Interviewer: The target is a DUF3108 domain-containing protein from Hydrogenivirga: MKALVVLTLTALSLSPASDKFELKPYLFKSYERYIYDYREVFRGVRNTGRFEIVIRKKGKEYEVTIGGRYREWEGVVSERFTDASEVAGFVLMKSYFNHHWLIPLTRTLFSKALVKVLRAKNLDLSPGVKKLDEDTLRVVRKCKVGGLSGRMIEILKGKEVVFRLCLSPYTSLPTYVYKKSEEGNLYEIKLLEYSDLK

The starting nanobody, numbered sequentially along its chain, is: QVQLVESGGGLVQAGGTLKLSCAASGSISDMLVMAWYRQAPGKQRELVASIFIDGGTRYADSVKGRFTISKDNAENTLYLRMNSLKPEDTAVYYCKALREERDQLVAYWGQGTQVTVSS

Predicted complex (target, then binder):
Amino acid sequence: MKALVVLTLTALSLSPASDKFELKPYLFKSYERYIYDYREVFRGVRNTGRFEIVIRKKGKEYEVTIGGRYREWEGVVSERFTDASEVAGFVLMKSYFNHHWLIPLTRTLFSKALVKVLRAKNLDLSPGVKKLDEDTLRVVRKCKVGGLSGRMIEILKGKEVVFRLCLSPYTSLPTYVYKKSEEGNLYEIKLLEYSDLK
Amino acid sequence: QVQLVESGGGLVQAGGTLKLSCAASGSISDMLVMAWYRQAPGKQRELVASIFIDGGTRYADSVKGRFTISKDNAENTLYLRMNSLKPEDTAVYYCKALREERDQLVAYWGQGTQVTVSS
Repeated sequence: MKALVVLTLTALSLSPASDKFELKPYLFKSYERYIYDYREVFRGVRNTGRFEIVIRKKGKEYEVTIGGRYREWEGVVSERFTDASEVAGFVLMKSYFNHHWLIPLTRTLFSKALVKVLRAKNLDLSPGVKKLDEDTLRVVRKCKVGGLSGRMIEILKGKEVVFRLCLSPYTSLPTYVYKKSEEGNLYEIKLLEYSDLK
Repeated sequence: QVQLVESGGGLVQAGGTLKLSCAASGSISDMLVMAWYRQAPGKQRELVASIFIDGGTRYADSVKGRFTISKDNAENTLYLRMNSLKPEDTAVYYCKALREERDQLVAYWGQGTQVTVSS
């Protein structure tokens, strides 16, 4: 079973008549740097955060360094991984014990909602609308975030957007995540800067 | 509330194999992470292996290549298959789960199962 934390999009050349992007197993590049801006409305209170994620290849491993701030908390963690699928669990465990500034990443980039969307059967990344059930639509459209083009996957319940995810073929991590919880809380992370050059 | 109950521990000779189970009283399909911890006499509790909701796993260096964490959402059970057991693996093994409930993280622990590896 392969973990789907990161999407690699493949541009379609032609003639199967759809723009077929396919989800692929998450693979980090040899160097990547992400700057994200985070905003939330949690139980009626607006909070913000800022995160830097740096990925460096170190032999057969990747060193992932995450620095950031959220509310009154700030910090930096760094760890080596042999497989990108290990990162989400690491972040979740660290945020639970004593690195609370990581909580925004567990609500967005490494959220249950994101995993559910990416694991949907027959997910088609061509622009369009698909009815998932009586009250739920999935809309795929073009997006551009942080100067990077990609595909936006939106989930609507009724007329309300409850989830948005922008995936770019130029990055290993999403460029945008928005989620509205059943409790009415709002969470948003947006890529401000990306570099794959040291 | 979700209850976690471990089983499958016991006495085994070095080089042997055991499979631990952690049965949950409710659904595990929405647990963000489930994990095995162990505590040997006179030592602090340590993380052995974890599995994230997307299937991603992570292992302590001391068990990589020998232990495999897995889960069965249909049976609401977490597993730890332990191969090539060493006396150093002797410990009480605990199951843990973290779930997001009403936008908050809630932890559940089992009471543990003893694993003893004789030389």

Designer: All structures and binding effects here are computed, not measured, and may be mistaken.

Interviewer: The first round is L98P in CDR3, where the leucine rests against target Y96. Is the variant predicted to bind more strongly than the starting design?

Designer: Yes, stronger, and it becomes the parent sequence. Proline lies against target L92 instead, and the pose shifts. Binder L32 gains target A88 and V115, while binder V33 and F52 leave L92. Proline restricts the backbone, which may favor this seating.

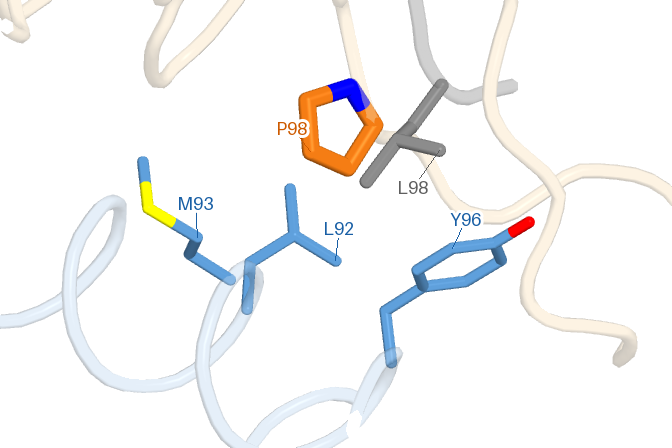
L98P beside target L92, M93 and Y96, with the old side chain gray, the new one orange and the target blue. Here and below, any dashes link polar atoms that lie close in one sampled model; the text follows the consensus of the predictions, so the two can differ.

Interviewer: Next is L32I/R58Q/D103G. L32 in CDR1 nestles among target A88, L92, K112 and V115. R58 in CDR2 salt-bridges target E79, and D103 in CDR3 hydrogen-bonds to target S181, N185 and Y187. Would this swap improve our hit?

Designer: No, a large predicted setback, with no reliable pose. Losing the charge pair and hydrogen bonds could explain it, but the mutations can't be judged separately.

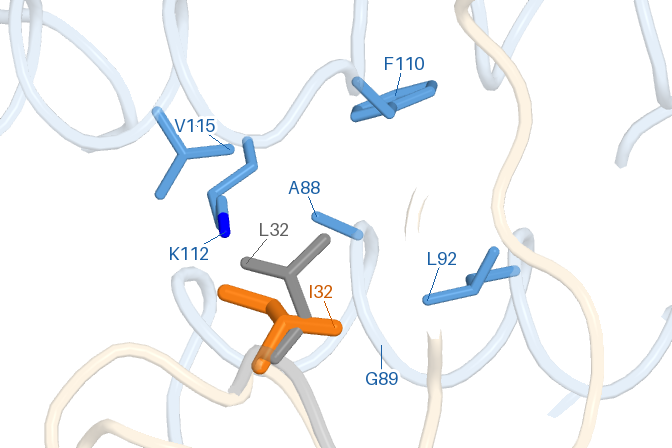
L32I with target A88, L92, K112 and V115.

Interviewer: In V33N/F52S/R102N, V33 in CDR1 contacts target G89 and M93, F52 in CDR2 covers target E86, G89 and F90, and R102 in CDR3 meets target E183. Should I expect a boost?

Designer: No, expect a steep decline. The binder can't be placed with confidence. Two hydrophobic side chains facing a target helix turn polar, a plausible cause, though R102N may contribute.

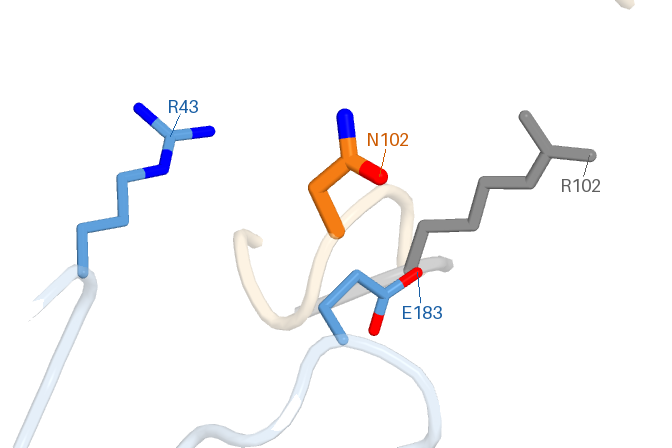
R102N with target R43 and E183.

Interviewer: Binder K96, in CDR3, lies against target Y96 and F97. How does K96R look?

Designer: Unremarkable, with predicted binding about unchanged, so we keep lysine. Arginine holds both contacts and adds a hydrogen bond to target Y96. Either long, positive side chain seems to suit these rings.

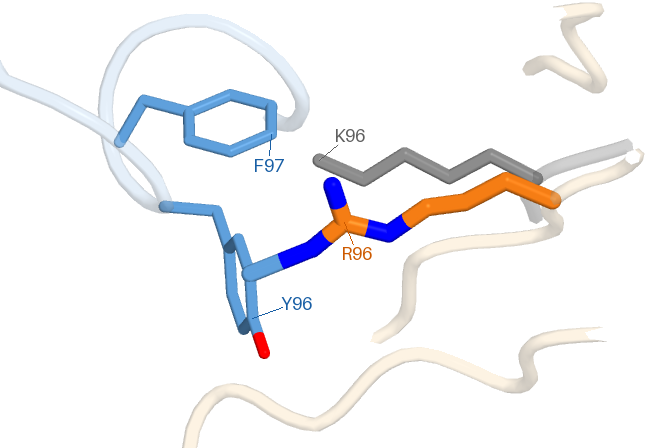
K96R with target Y96 and F97.

Interviewer: Now P98L/R102N/Q104V, all in CDR3. P98 touches target L92, R102 meets target E183, and Q104 grazes target R43. Is this a stronger binder in the model?

Designer: No, weaker. Leucine reaches target L92 and Y96, but N102 only brushes E183, V104 stays peripheral, and binder D30 loses its salt bridge to target K112. The lost polar contacts may outweigh the added packing, though no mutation is isolated.

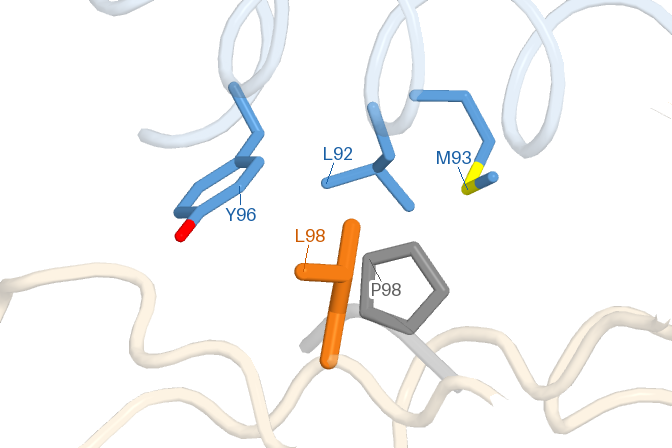
P98L with target L92, M93 and Y96.

Interviewer: Take D30R/D54T/P98G. D30 in CDR1 pairs with target K112. D54 in CDR2 hydrogen-bonds to target S85 and salt-bridges R119, close to the target's negative D83. P98 touches target L92. Would switching be an improvement?

Designer: No, the prediction is a major setback, without a dependable pose. Both salt bridges are given up and glycine probably loosens CDR3. Any of these could matter.

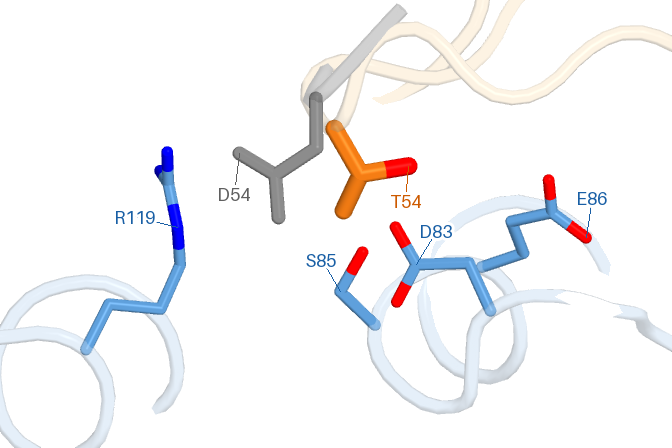
D54T with target D83, S85, E86 and R119.

Interviewer: Should I expect a boost from D30Q, which changes the partner of target K112?

Designer: No, expect little change, and the parent sequence stays. Glutamine makes a backbone hydrogen bond with target K112 and a hydrogen bond to target K116, apparently compensating for the salt bridge.

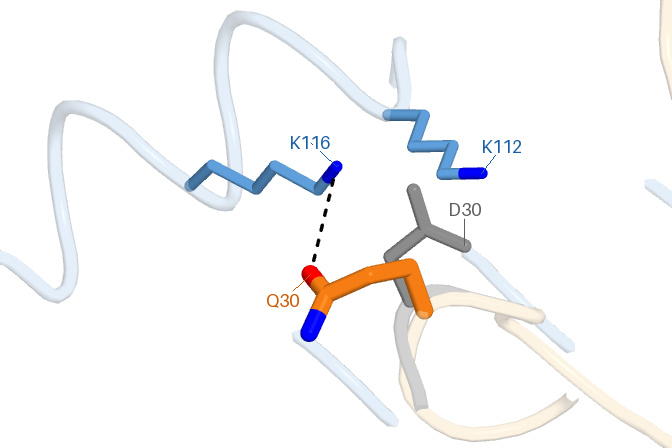
D30Q with target K112 and K116.

Interviewer: How does D30L look, replacing that same salt-bridging aspartate?

Designer: Poor; predicted binding deteriorates. Leucine makes the backbone hydrogen bond with target K112, but its side chain offers the lysines no polar partner, which likely explains the difference from glutamine. Binder L32 also loses target V115.

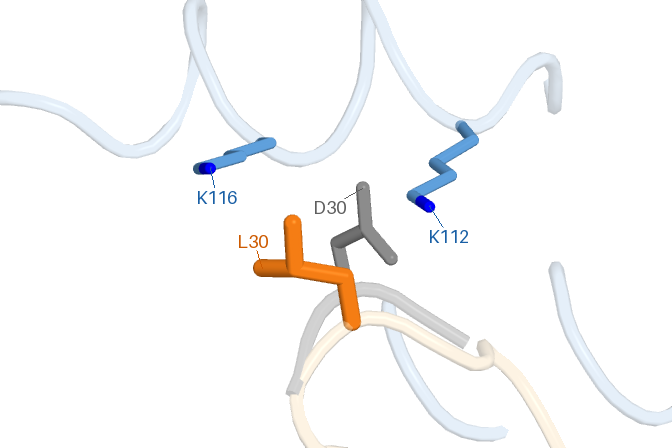
D30L with target K112 and K116.

Interviewer: L32Y changes the leucine among target A88, L92, K112 and V115. Is it predicted to bind more strongly?

Designer: No, much more weakly, and no convincing pose emerges. Tyrosine may be too bulky for this space between helices.

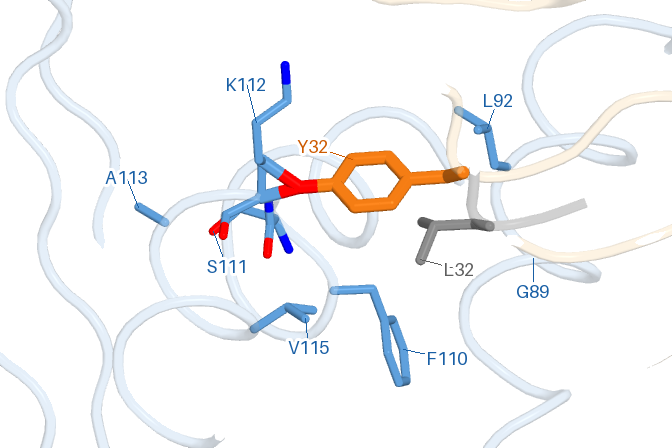
L32Y with target L92, F110, K112 and V115.

Interviewer: Then D30M/F52N/R58L. D30 pairs with target K112, F52 covers target G89 and F90, and R58 binds target E79 and the backbone of R80. Would adopting it improve our hit?

Designer: No, a severe predicted setback, with the placement uncertain. An aromatic contact and both charge pairs go together, so I can't single out a cause.

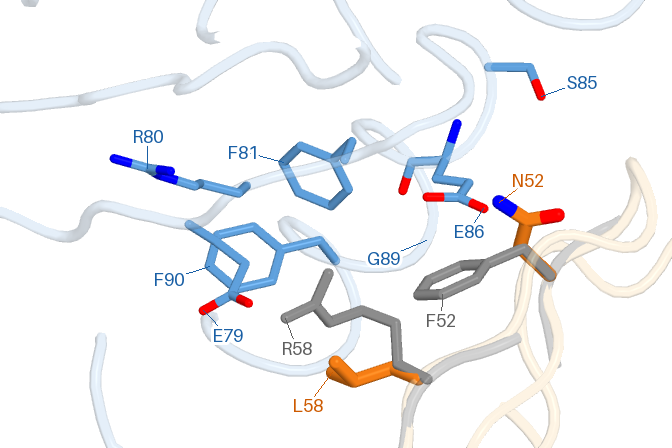
R58L and F52N with target E79, R80, E86, G89 and F90.

Interviewer: In D54H/P98I/V106Y, D54 engages target S85 and R119, P98 touches target L92, and V106 in CDR3 skims target Y96. Is a boost likely?

Designer: No, expect a sharp decline. There is no trustworthy pose to explain it. Every replacement is larger, so crowding is one possibility.

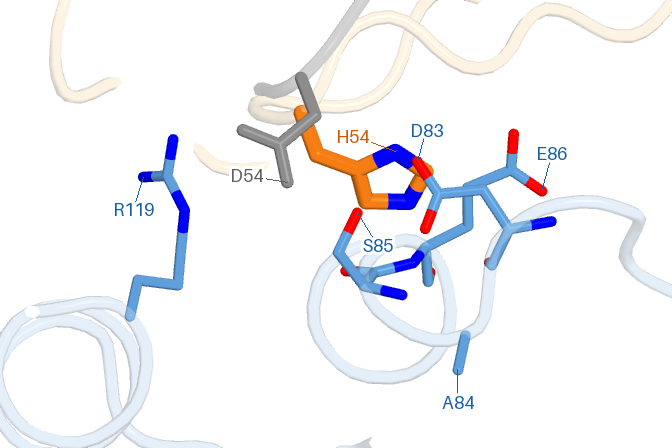
D54H with target D83, S85 and R119.

Interviewer: How does F52K look? The ring lies over target E86, G89 and F90.

Designer: Very poor; predicted binding falls heavily. The binder adopts another pose, where lysine has no lasting target contact. Glycine leaves a flat spot on the target helix, which a ring probably covers better than a flexible, charged chain.

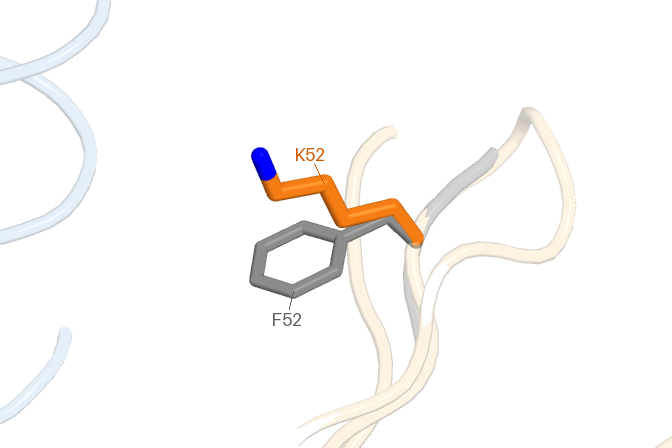
Close-up of F52K on the binder.

Interviewer: L32F returns to the leucine beside target A88, L92, K112 and V115. Is the variant a stronger binder?

Designer: No, it is predicted to be far weaker, with no settled pose. Phenylalanine lacks tyrosine's hydroxyl yet fares similarly, which points to the ring's size or shape.

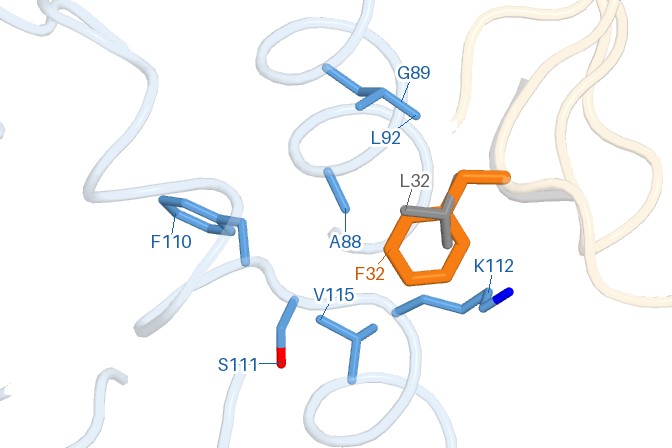
L32F with target A88, L92, K112 and V115.

Interviewer: Would L32E, amid those same target residues, improve on the parent sequence?

Designer: No, a predicted setback, though milder than with the rings. Glutamate only grazes target S85, A88, G89 and L92, and the binder's salt bridges to target K112 and R119 disappear. The site seems to want a nonpolar side chain of about leucine's size.

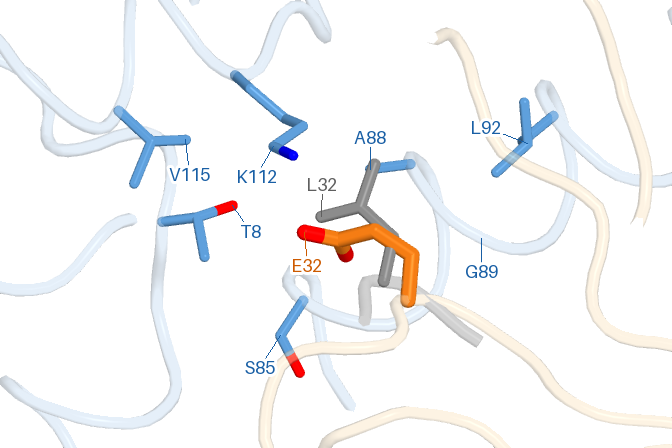
L32E with target A88, G89, L92 and K112.

Interviewer: Should I expect D30R alone, at the aspartate paired with target K112, to boost binding?

Designer: No, expect a large decline and no reliable pose. Arginine would bring positive charge toward target K112 and K116, so repulsion is likely. This mutation alone could account for the D30R/D54T/P98G result.

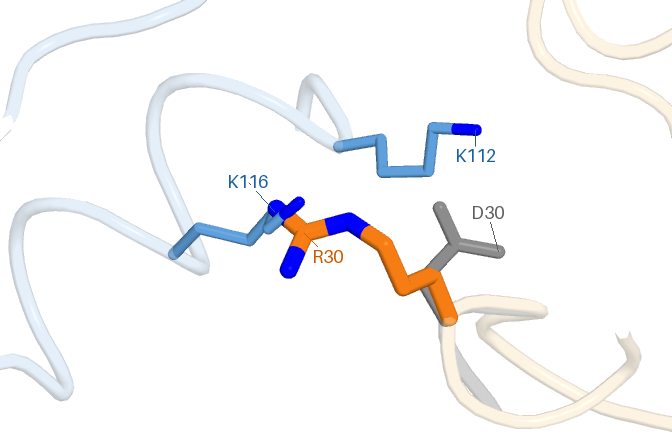
D30R with target K112 and K116.

Interviewer: How does D54L look? The aspartate bonds with target S85 and R119 and sits near target D83.

Designer: Very promising: predicted binding improves greatly, and this is the new parent sequence. Leucine packs against target S85 and R119. It removes the like-charge pairing with D83 and is easier to bury, which probably more than repays the lost salt bridge. Threonine and histidine came with other mutations, so their own effects here are unknown.

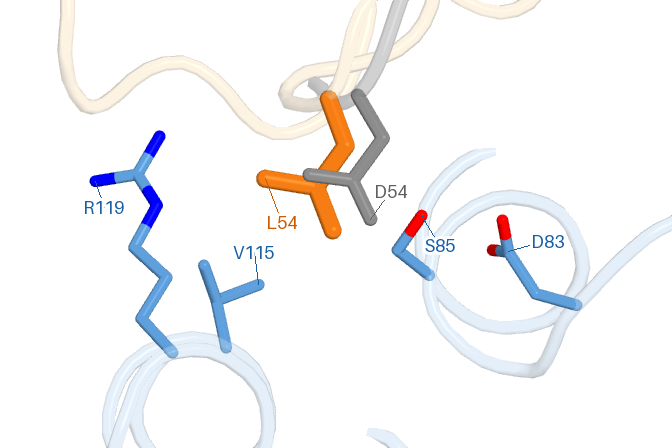
D54L with target D83, S85, V115 and R119.

Interviewer: Consider P98L/Q104V/A107G, all in CDR3. P98 now contacts target M93 and Y96, Q104 grazes target R43, and A107 rests on target Y96. Is it predicted to beat the parent sequence?

Designer: Yes, it is stronger and is carried forward. Leucine keeps proline's contacts, while V104 and G107 scarcely reach the target. Elsewhere, binder V33, Y37 and F52 gain target L92, M93 and A88, respectively, so the binder may sit better on that helix. P98L and Q104V also appeared in a weaker variant, but that had R102N and lacked D54L and A107G, so no single mutation earns the credit.

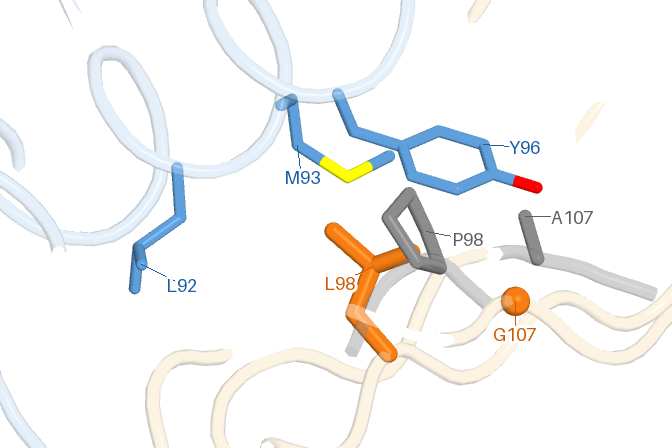
P98L and A107G with target L92, M93 and Y96.

Interviewer: In G56R/R58K/V106G, G56 in CDR2 brushes target T8 and S85, and V106 skims target Y96. R58 salt-bridges target E79 and E86 and lies against F81 and F90. Would this swap improve our hit?

Designer: No, a large predicted setback, in a different pose. K58 keeps target E79 and the R80 backbone but loses F81, E86 and F90. R56 pairs with target E61 and touches E86, and G106 makes no steady contact. Lysine may not bridge the site as arginine does, or R56 may pull the binder away.

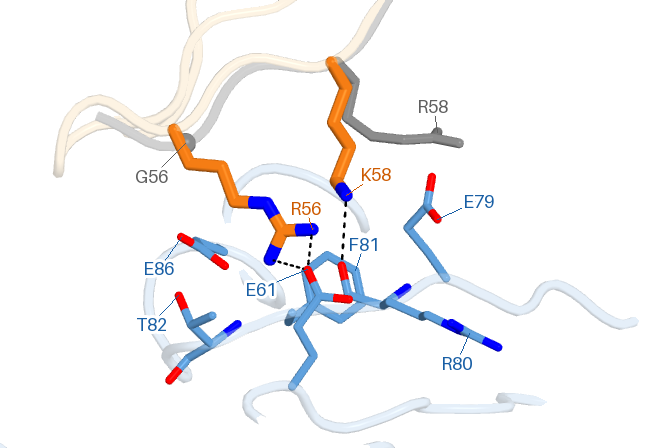
R58K and G56R with target E61, E79, F81 and E86.

Interviewer: Which design is best overall?

Designer: The one with D54L/Q104V/A107G relative to the start, and leucine restored at 98. It is predicted to bind far better than the starting design, with a confidently modelled interface: QVQLVESGGGLVQAGGTLKLSCAASGSISDMLVMAWYRQAPGKQRELVASIFILGGTRYADSVKGRFTISKDNAENTLYLRMNSLKPEDTAVYYCKALREERDVLVGYWGQGTQVTVSS

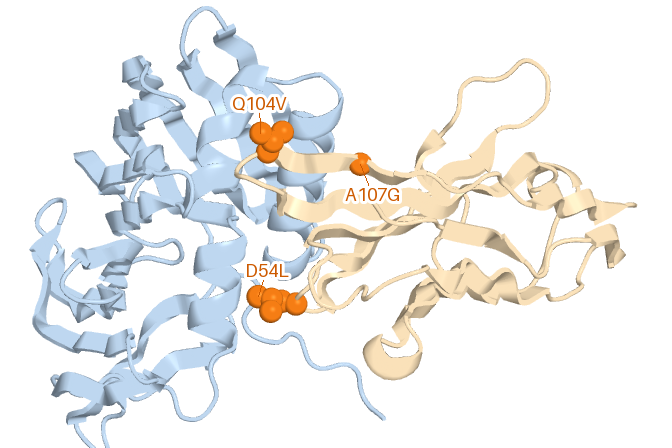
The final complex, with the target pale blue, the binder pale orange and side chains that differ from the start as orange spheres.

Interviewer: What does this target want from a binder?

Designer: The predictions favor hydrophobic cover for the target helix bearing A88, L92, M93, Y96 and F97, supplied by binder L32, V33, Y37, F52, L98 and L105. Position 32 prefers leucine to a ring or an acid, 52 prefers its ring to lysine, and 98 can take leucine or proline depending on context. The clearest gain is leucine at 54, which finally lies against target L7, T8, V115 and R119.

Around that core, they favor aspartate or glutamine at binder 30, facing target K112, and lysine or arginine at binder 96. Binder R58 pairs with target E79 and E86, R102 meets target E183, and D103 hydrogen-bonds to target S181, N185 and Y187. These look worth keeping, though they were only changed in combinations. The predictions argue against arginine or leucine at 30, bulk at 32, and burying charge at 32, 52 or 54.